Nanobody variants against a bacterial SET domain methyltransferase

The target is a bacterial SET domain-containing protein-lysine N-methyltransferase.

Target sequence: MKKYDTNPLAYVGNSPIHGKGLFARKAIPNDTYVGTYEGPATQEDGMHVLWLYNEETDEWEGIDGRNEMRFLNHAGDPNADWWGIELYTIRDVAADEEITFHYGEDWE

Starting nanobody, numbered sequentially along the chain: EVQLVESGGGLVQPGRSLTLSCAASGFNVPYWIVGWYRQAPGKQRELVAAIDGRIIYYADSVKGRFTISRDNAKNSIYLQMNSLRPEDTALYYCAAMRHFHGRMKWGQGTQVTVSS

Co-folded model of the target and the binder:
């Protein structure tokens, strides 16, 4: 199993939401950088592919996530959001609280 | 169902301004990548502007003249177009894509014609 212990703010653990999840190591204030989505570039979609616009090529490019950030789970009332390939908190996050985002579709 | 409905197009004189609007439903605008594309007759569809979180992209041809924005309360996306030129004449499309499992969703387009 690959180690994911290098992120100073987040760790991978078992999630009541789904499988693995990303959790705060300590309290994280609002508007705080948590981590960057890292992996090889791809033009094909996949389970862990994050899409971003590549200004140099004028094309959308996928990043096939290989670091701990790929374990981020969805919640309807999330505490984080993406800024391109960078994840930031959008409210205060308590120690050991799961870090979550919203994938943006209606959940009705 | 994801829907994007553009409005605000029209015929304007060069040098004037126009605001395009896009009403979104079926998804939450703040959580998606959203933007505007345009297609002039005989040309490929090209990106005009996009918002990805707090990062904003503009095509070189519109930088300094166009401003993209969003209104989360109205779940809407806007394009403020200033100093319009005849070469801005095109069918303008609102577009949206999820960060993950991204397939571009398109509106039907609104025509902007810049002519004397």
């Amino acid at each position: 199993m690959k180690k994911y212990d290098t992120n100073p703010l987040a760790y991978v653990g078992n999630s009541p939401i789904h499988g693995k999840g990303l959790f705060a190591r300590k309290a994280i204030p609002n508007d705080t950088y948590v981590g960057t989505y890292e992996g090889p570039a791809t033009q094909e979609d996949g389970m862990h592919v994050l899409w971003l616009y590549n200004e140099e090529t004028d094309e959308w490019e996928g990043i096939d996530g290989r670091n701990e950030m790929r374990f981020l789970n969805h919640a309807g009332d999330p505490n984080a959001d993406w800024w391109g390939i960078e994840l930031y908190t959008i409210r205060d996050v308590a120690a050991d609280e799961e870090i979550t985002f919203h994938y943006g579709e209606d959940w009705e | 169902e994801v829907q994007l409905v553009e409005s605000g197009g029209g015929l304007v004189q060069p040098g004037r301004s126009l605001t395009l609007s896009c009403a979104a439903s079926g998804f939450n605008v703040p959580y998606w990548i959203v933007g505007w594309y345009r297609q002039a007759p005989g040309k490929q569809r090209e990106l005009v502007a996009a918002i990805d979180g707090r990062i904003i992209y503009y095509a070189d041809s519109v930088k300094g003249r166009f401003t993209i924005s969003r209104d989360n309360a109205k779940n809407s996306i806007y394009l403020q177009m200033n100093s319009l030129r005849p070469e801005d004449t095109a069918l303008y499309y609102c577009a949206a894509m999820r960060h993950f499992h991204g397939r571009m969703k398109w509106g039907q387009g609104t025509q902007v014609t810049v002519s004397s």

Every structure and binding outcome here comes from computation, not from experiment.

The first design makes two edits in the binder's CDR3, arginine 98 to threonine and glycine 102 to arginine. Arg98 forms a salt bridge with target Glu105, while Gly102 only grazes target Asp45 and Trp51. For this variant, predicted affinity improves, and it becomes the running best. Thr98 sits lightly against target Tyr103 and Gly104, and Arg102 lies against target Trp51. Binder His101 leaves target Met47 to hydrogen-bond with Tyr103, and binder Met104 loses target Trp60. Covering a tryptophan with arginine may outweigh the lost salt bridge, though neither edit is tested alone.

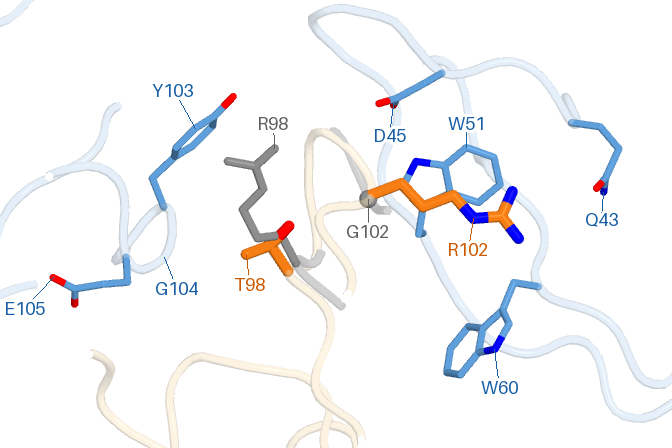
Arginine 98 to threonine and glycine 102 to arginine near target Trp51, Tyr103 and Glu105, with old side chains gray, new ones orange and target residues blue. In every panel, a dashed line is a polar contact in that particular model; the text follows the consensus of the predictions, so the two can differ.

Next comes threonine 98 to serine, where the binder brushes target Tyr103 and Gly104. Under this edit, the interface is predicted to become far weaker, so threonine stays. No reliable bound arrangement emerges. Serine keeps the hydroxyl and drops the methyl, so threonine's branching may help shape CDR3; its light contacts alone do not explain so large a loss.

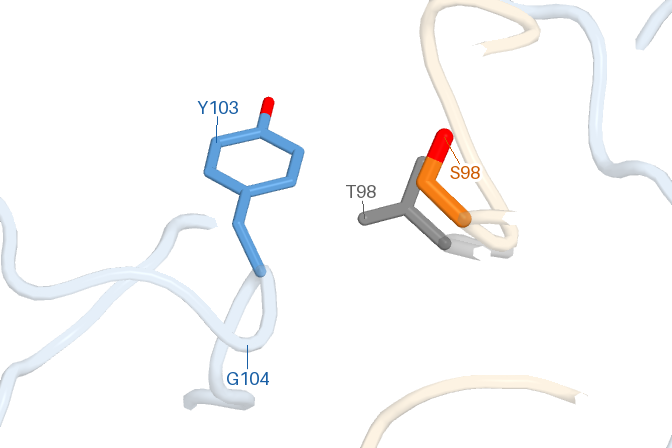
Threonine 98 to serine beside target Tyr103 and Gly104.

Tryptophan 32 to tyrosine in CDR1 is paired with aspartate 52 to arginine in CDR2. Trp32 rests on target Gly104 and Glu105, and Asp52 skims target Trp82, Trp83 and Gly84. Applied to the running best, the pair disfavors predicted binding and is dropped. Tyr32 meets target His102 and Trp107 and hydrogen-bonds to the Gly104 backbone, while Arg52 bonds to the backbone of target Trp51 and Gly84. However, binder Phe100 loses target Trp82, and binder His101 loses target Tyr103. The new contacts may come at the expense of CDR3's fit.

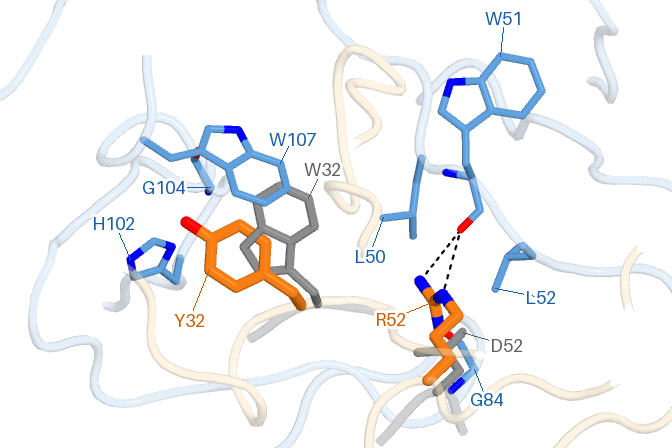
Tryptophan 32 to tyrosine and aspartate 52 to arginine among target Trp51, Gly84, His102 and Trp107.

Another design combines glycine 53 to leucine in CDR2 with methionine 97 to valine in CDR3. Gly53 just reaches target Trp82, and Met97 leans on target Trp60. The computed consequence is that binding worsens greatly, and neither edit is kept. The binder cannot be placed with confidence. Leucine may crowd a tight spot, or valine may fall short of the tryptophan.

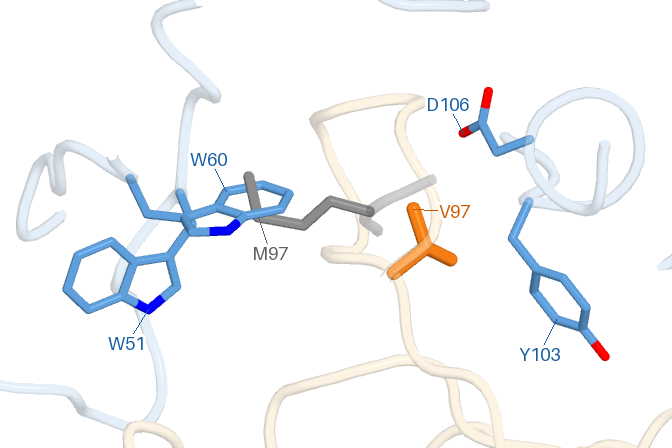
Methionine 97 to valine near target Trp51 and Trp60.

In CDR1, glycine 26 to tyrosine accompanies tyrosine 31 to methionine. Gly26 lies at the edge of target Glu105, and Tyr31 sits against target Pro78 and His102. With these edits, the binder is expected to hold the target far less firmly, and the running best stands. The model settles on no dependable pose. Losing a ring against proline and histidine could be responsible, as could losing glycine's backbone freedom.

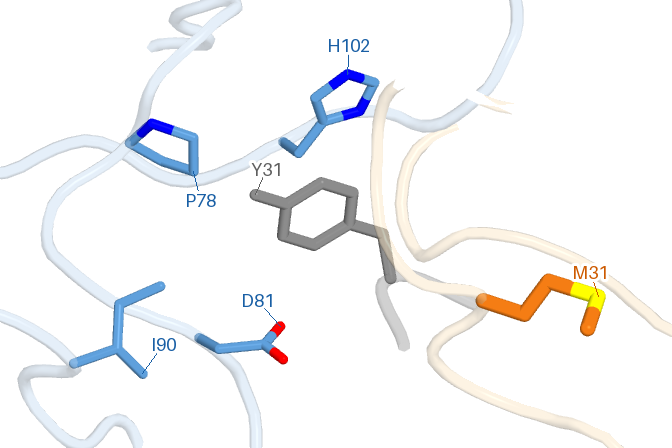
Tyrosine 31 to methionine, laid onto the earlier design's pose, near target Pro78 and His102.

Tyrosine 31 to histidine and tryptophan 32 to tyrosine alter neighboring CDR1 rings. Tyr31 contacts target Pro78 and His102, and Trp32 contacts target Gly104 and Glu105. Predicted affinity is similar to that of the running best, which stays in place. His31 retains only target His102, while Tyr32 keeps target Gly104 and hydrogen-bonds to Trp107. Binder Val2, Ala96 and Arg103 also reach that tryptophan. Other aromatic rings appear tolerable here, perhaps because gains offset losses.

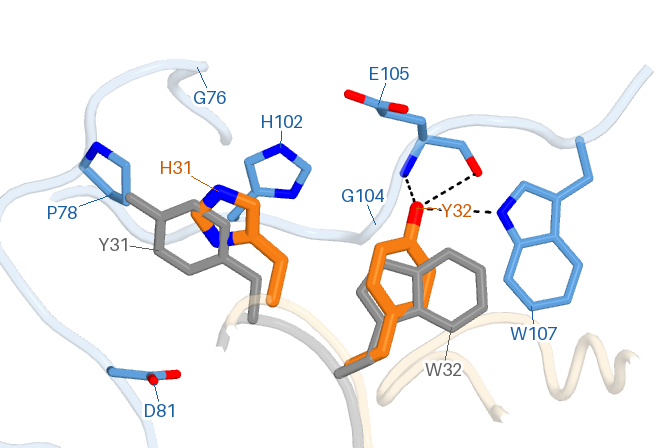
Tyrosine 31 to histidine and tryptophan 32 to tyrosine with target Pro78, His102, Gly104 and Trp107.

The next edits are isoleucine 55 to alanine in CDR2 and arginine 103 to lysine in CDR3. Ile55 presses against target Trp83, whereas Arg103 hardly meets target Glu105. For this variant, computed affinity declines, and both edits are set aside. Ala55 only grazes target Trp83, and Lys103 only grazes target Asp106. Binder His101 trades target Tyr103 for Trp107. Reduced hydrophobic cover of target Trp83 is a plausible cause, although the lysine may contribute.

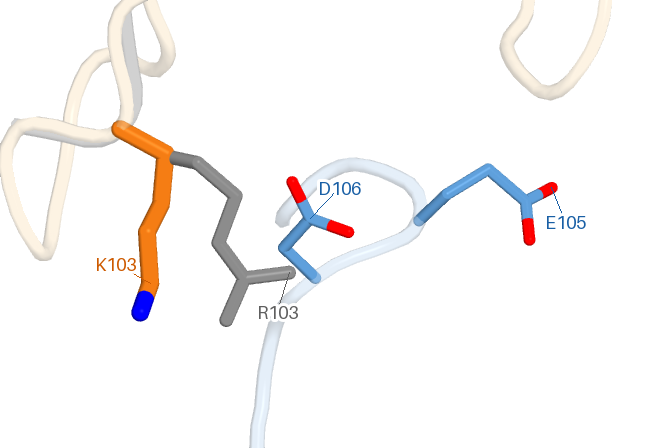
Arginine 103 to lysine beside target Glu105 and Asp106.

Arginine 54 to glycine changes a CDR2 residue that forms a salt bridge with target Asp31 and lies along target Trp83. Under this edit, the modelled interface becomes much weaker, so arginine remains. No trustworthy pose is found. Glycine offers neither the charge nor the long side chain, and probably loosens the loop as well.

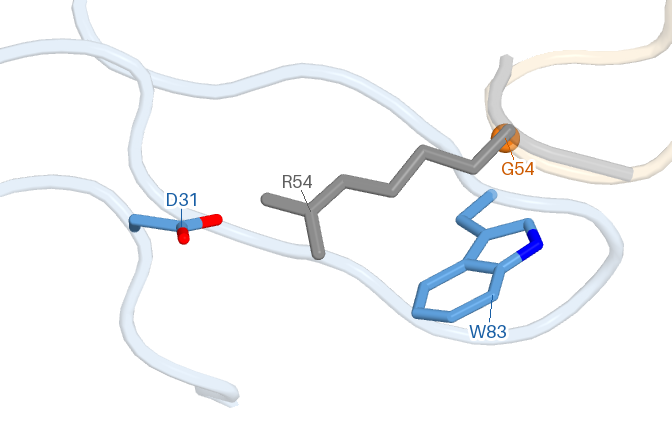
Arginine 54 to glycine, laid onto the earlier design's pose, with target Asp31 and Trp83.

Isoleucine 55 to serine revisits the CDR2 contact with target Trp83, this time as a lone edit. Applied to the running best, it is predicted to disfavor binding and is not kept. Ser55 still touches target Trp83 and adds a hydrogen bond to it, and binder Arg54 gains target Tyr88. A small polar group seems a poor substitute for hydrophobic bulk against this ring, even with the added bond.

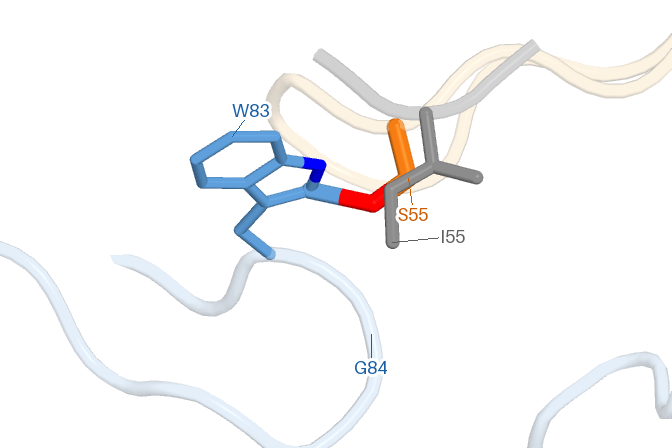
Isoleucine 55 to serine beside target Trp83 and Gly84.

Also in CDR2, tyrosine 57 to threonine replaces a ring resting on target Tyr53 and Glu55. The predicted result is that binding worsens sharply, and tyrosine is retained. The binder's placement becomes uncertain. Threonine is probably too short to cover the surface that the flat ring spans.

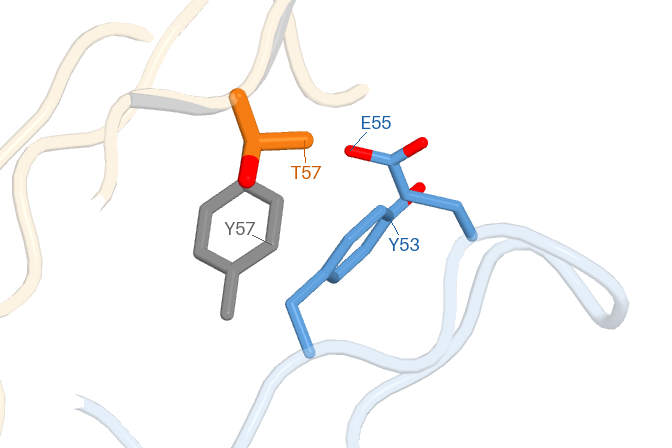
Tyrosine 57 to threonine, laid onto the earlier design's pose, with target Tyr53 and Glu55.

Tyrosine 31 to arginine is then combined with threonine 98 to asparagine. Tyr31 lies against target Pro78 and His102, and Thr98 skims target Tyr103 and Gly104. With this pair, the binder is predicted to hold the target much less firmly, and the design is discarded. There is no reliable complex to inspect. The result fits the earlier sensitivity of position 98, but removing the CDR1 ring may also matter.

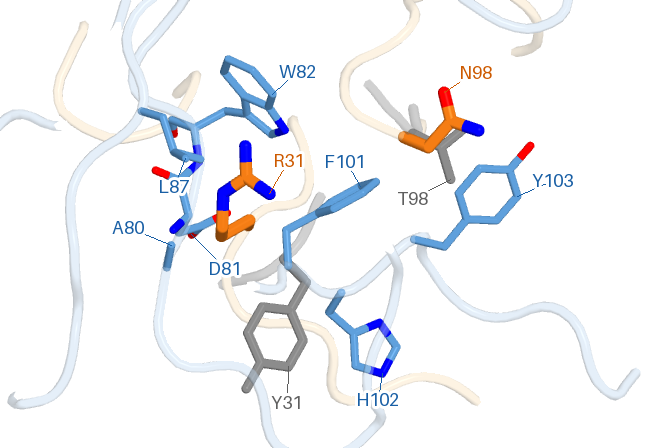
Tyrosine 31 to arginine and threonine 98 to asparagine, laid onto the earlier design's pose, near target Asp81, His102 and Tyr103.

Histidine 101 to serine changes a CDR3 residue that touches and hydrogen-bonds to target Tyr103. Against the running best, predicted affinity is higher, and the edit is carried forward. Ser101 makes only faint contact with target Asp45 and Trp51. Binder Arg102 gains a backbone hydrogen bond to target Asp45 and contact with Trp60, while binder Phe100 loses target His48. The benefit seems indirect, with the smaller residue letting the neighboring arginine settle.

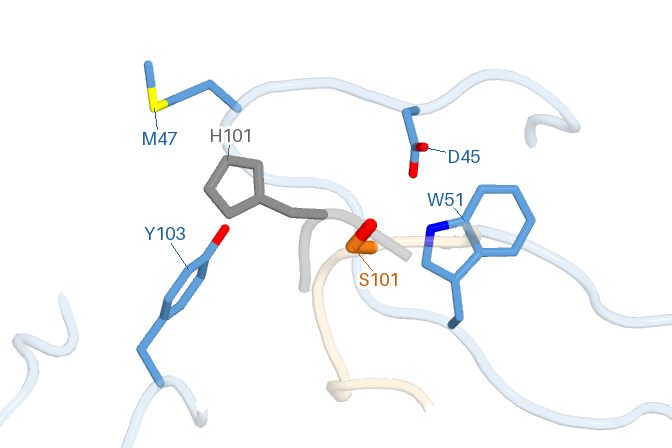
Histidine 101 to serine among target Asp45, Met47, Trp51 and Tyr103.

Tyrosine 31 to leucine comes with phenylalanine 100 to methionine. Tyr31 meets target Pro78 and His102, while Phe100 of CDR3 nestles among target Tyr37, Val49, Leu50, Trp82, Phe101 and Tyr103. For this variant, predicted affinity declines steeply, and both rings stay. No pose is well supported. Both replacements are hydrophobic, which suggests that ring shape matters at one or both sites.

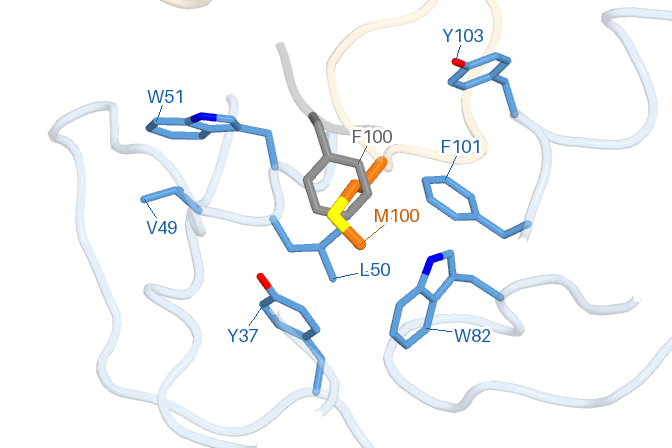
Phenylalanine 100 to methionine among target Tyr37, Leu50, Trp82 and Phe101.

Tyrosine 57 to methionine and serine 101 to methionine are tried together. Tyr57 covers target Tyr53 and Glu55, and Ser101 brushes target Asp45 and Trp51. Under these edits, the interface is expected to become far weaker, leaving the running best unchanged. The bound geometry is unresolved. Position 57 may again miss its ring, and a longer residue at 101 may disturb CDR3.

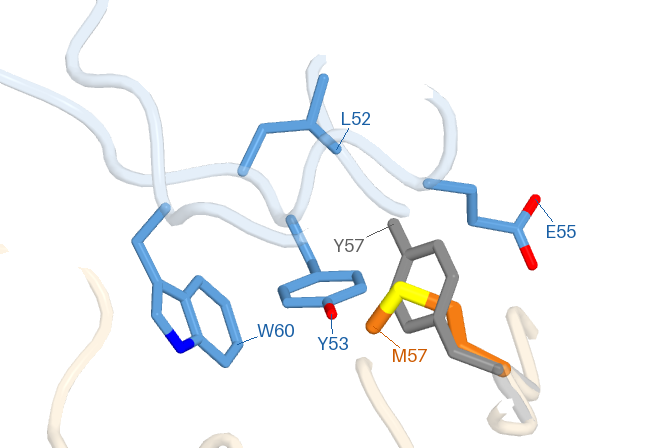
Tyrosine 57 to methionine, laid onto the earlier design's pose, near target Tyr53 and Glu55.

Proline 30 to arginine in CDR1 joins aspartate 52 to asparagine in CDR2. Pro30 just reaches target Asp81, and Asp52 by now hydrogen-bonds to the backbone of target Gly84. Applied to the running best, the pair favors predicted binding, and both edits are kept. Arg30 lightly contacts target Asp81 and Ile90, and Asn52 preserves the backbone bond. Binder His99 gains target Leu50, and binder Phe100 regains target His48. Both edits make the binder more positive, which may suit this acidic target, but their contributions cannot be separated.

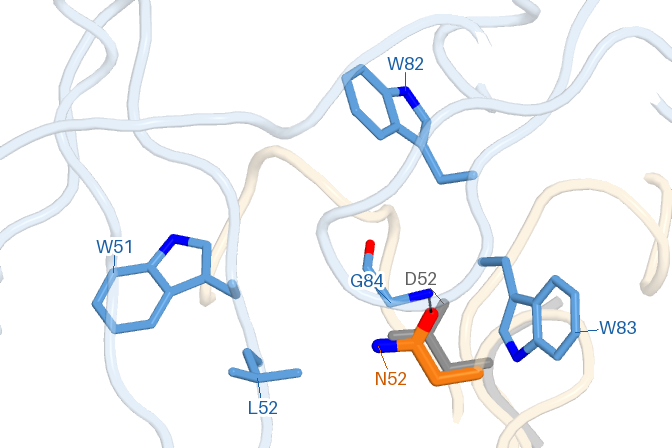
Aspartate 52 to asparagine near target Trp82, Trp83 and Gly84.

Isoleucine 55 to leucine and tyrosine 57 to phenylalanine both fall in CDR2. Ile55 contacts target Trp83, and Tyr57 contacts target Tyr53 and Glu55. The computed consequence is that binding roughly holds, and the edits are not adopted. Each new residue keeps the same partners. Hydrophobic bulk at 55 and a ring at 57 appear sufficient, with little owed to the tyrosine hydroxyl.

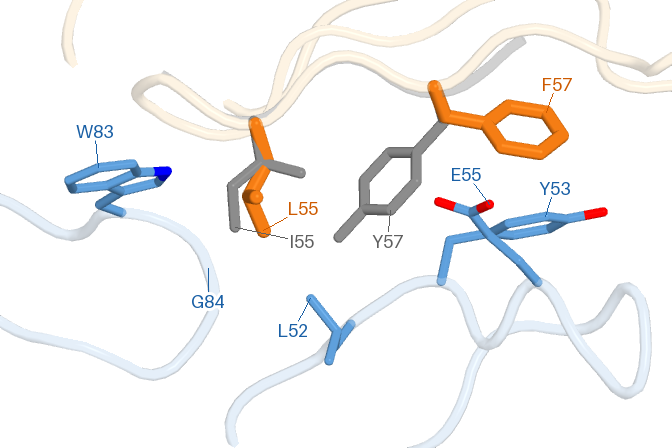
Isoleucine 55 to leucine and tyrosine 57 to phenylalanine with target Tyr53, Glu55 and Trp83.

Tyrosine 31 to asparagine is paired with asparagine 52 to glutamine. Tyr31 rests on target Pro78 and His102, and Asn52 bonds to the backbone of target Gly84. With these edits, the modelled binder holds the target less firmly, so neither is kept. Asn31 retains only target His102. Gln52 switches to the backbone of target Trp51 and Tyr53 and touches Leu52, while binder Met104 loses its restored contact with target Trp60. The redirected bonding may be costly, as may the missing ring at 31.

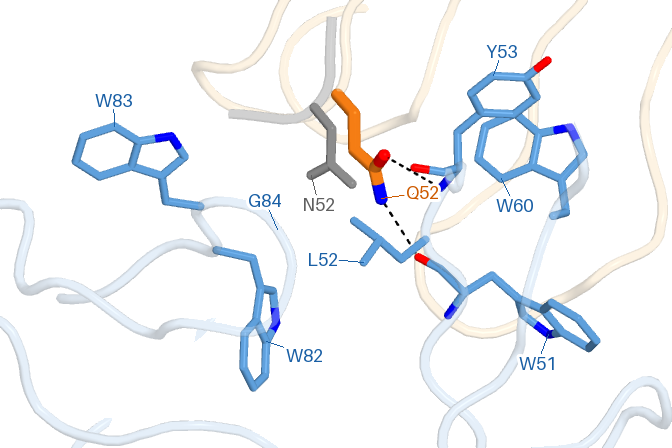
Asparagine 52 to glutamine among target Trp51, Leu52, Tyr53 and Gly84.

In CDR3, phenylalanine 100 to leucine accompanies arginine 102 to valine. Phe100 fills the pocket that includes target Tyr37, Trp82 and Phe101. Arg102 lies against target Trp51 and Trp60 and makes a backbone hydrogen bond to Asp45. Predicted affinity is far lower than for the running best, which stands. No credible complex results. Leucine may underfill the aromatic pocket, and valine may be too short to span the tryptophans.

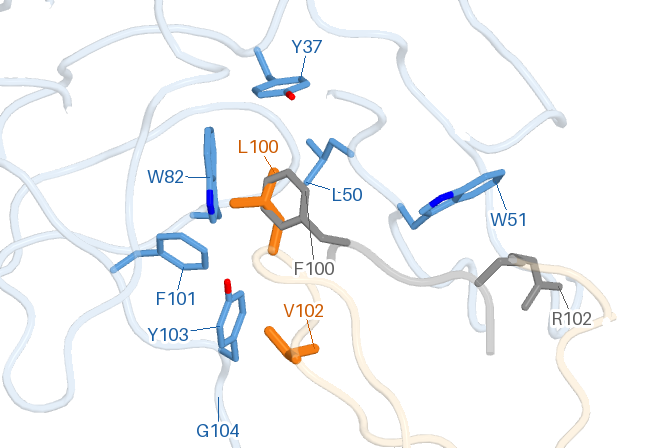
Phenylalanine 100 to leucine and arginine 102 to valine near target Tyr37, Trp51, Trp82 and Phe101.

Histidine 99 to phenylalanine changes a CDR3 residue that touches target Leu50 and Trp82 and pairs backbone to backbone with target Trp51. For this variant, computed affinity declines, and histidine stays. Phe99 keeps those contacts, but binder Asn52 loses its hydrogen bond to target Gly84. The larger, nonpolar ring may unsettle that polar contact.

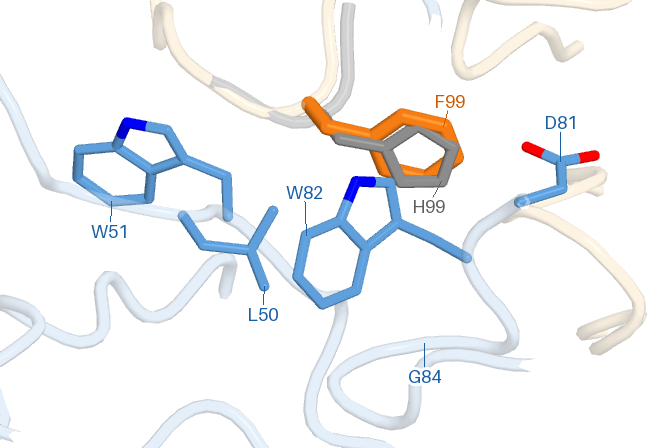
Histidine 99 to phenylalanine among target Leu50, Trp51, Trp82 and Gly84.

The best design overall carries proline 30 to arginine, aspartate 52 to asparagine, arginine 98 to threonine, histidine 101 to serine and glycine 102 to arginine. It is predicted to bind far better than the start, with a confidently modelled interface.

Its sequence: EVQLVESGGGLVQPGRSLTLSCAASGFNVRYWIVGWYRQAPGKQRELVAAINGRIIYYADSVKGRFTISRDNAKNSIYLQMNSLRPEDTALYYCAAMTHFSRRMKWGQGTQVTVSS

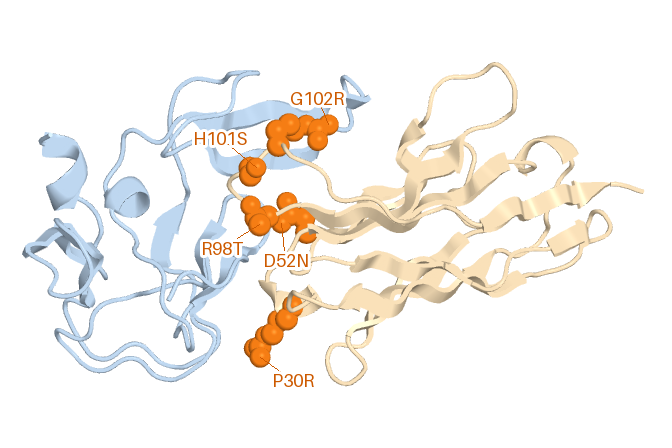
The whole final complex, with the target pale blue, the binder pale orange and side chains that differ from the start as orange spheres.

The predictions favor a binder that covers this target's aromatic residues and complements its acidic ones. In CDR3, they favor Phe100 in the aromatic pocket, His99 paired with the backbone of target Trp51, and long side chains, Met97 and Arg102, against target Trp51 and Trp60. Support for positions 97, 100 and 102 comes only from paired edits. Single edits favor threonine over serine at 98 and serine over histidine at 101, possibly through loop shape.

In CDR2, the predictions favor Arg54 against target Asp31 and Trp83, isoleucine or leucine at 55, tyrosine or phenylalanine at 57 and, more tentatively, a short hydrogen-bonding residue at 52. In CDR1 they lean toward aromatic rings at 31 and 32. Binder Ile33, Tyr37 and Met104 meet target Trp60, and binder Leu47 meets target Tyr53, but these remain untested. The modelled results argue against replacing interface rings with nonaromatic side chains, stripping bulk from 54 or 55, lengthening 52, or accepting a new hydrogen bond at the cost of hydrophobic cover.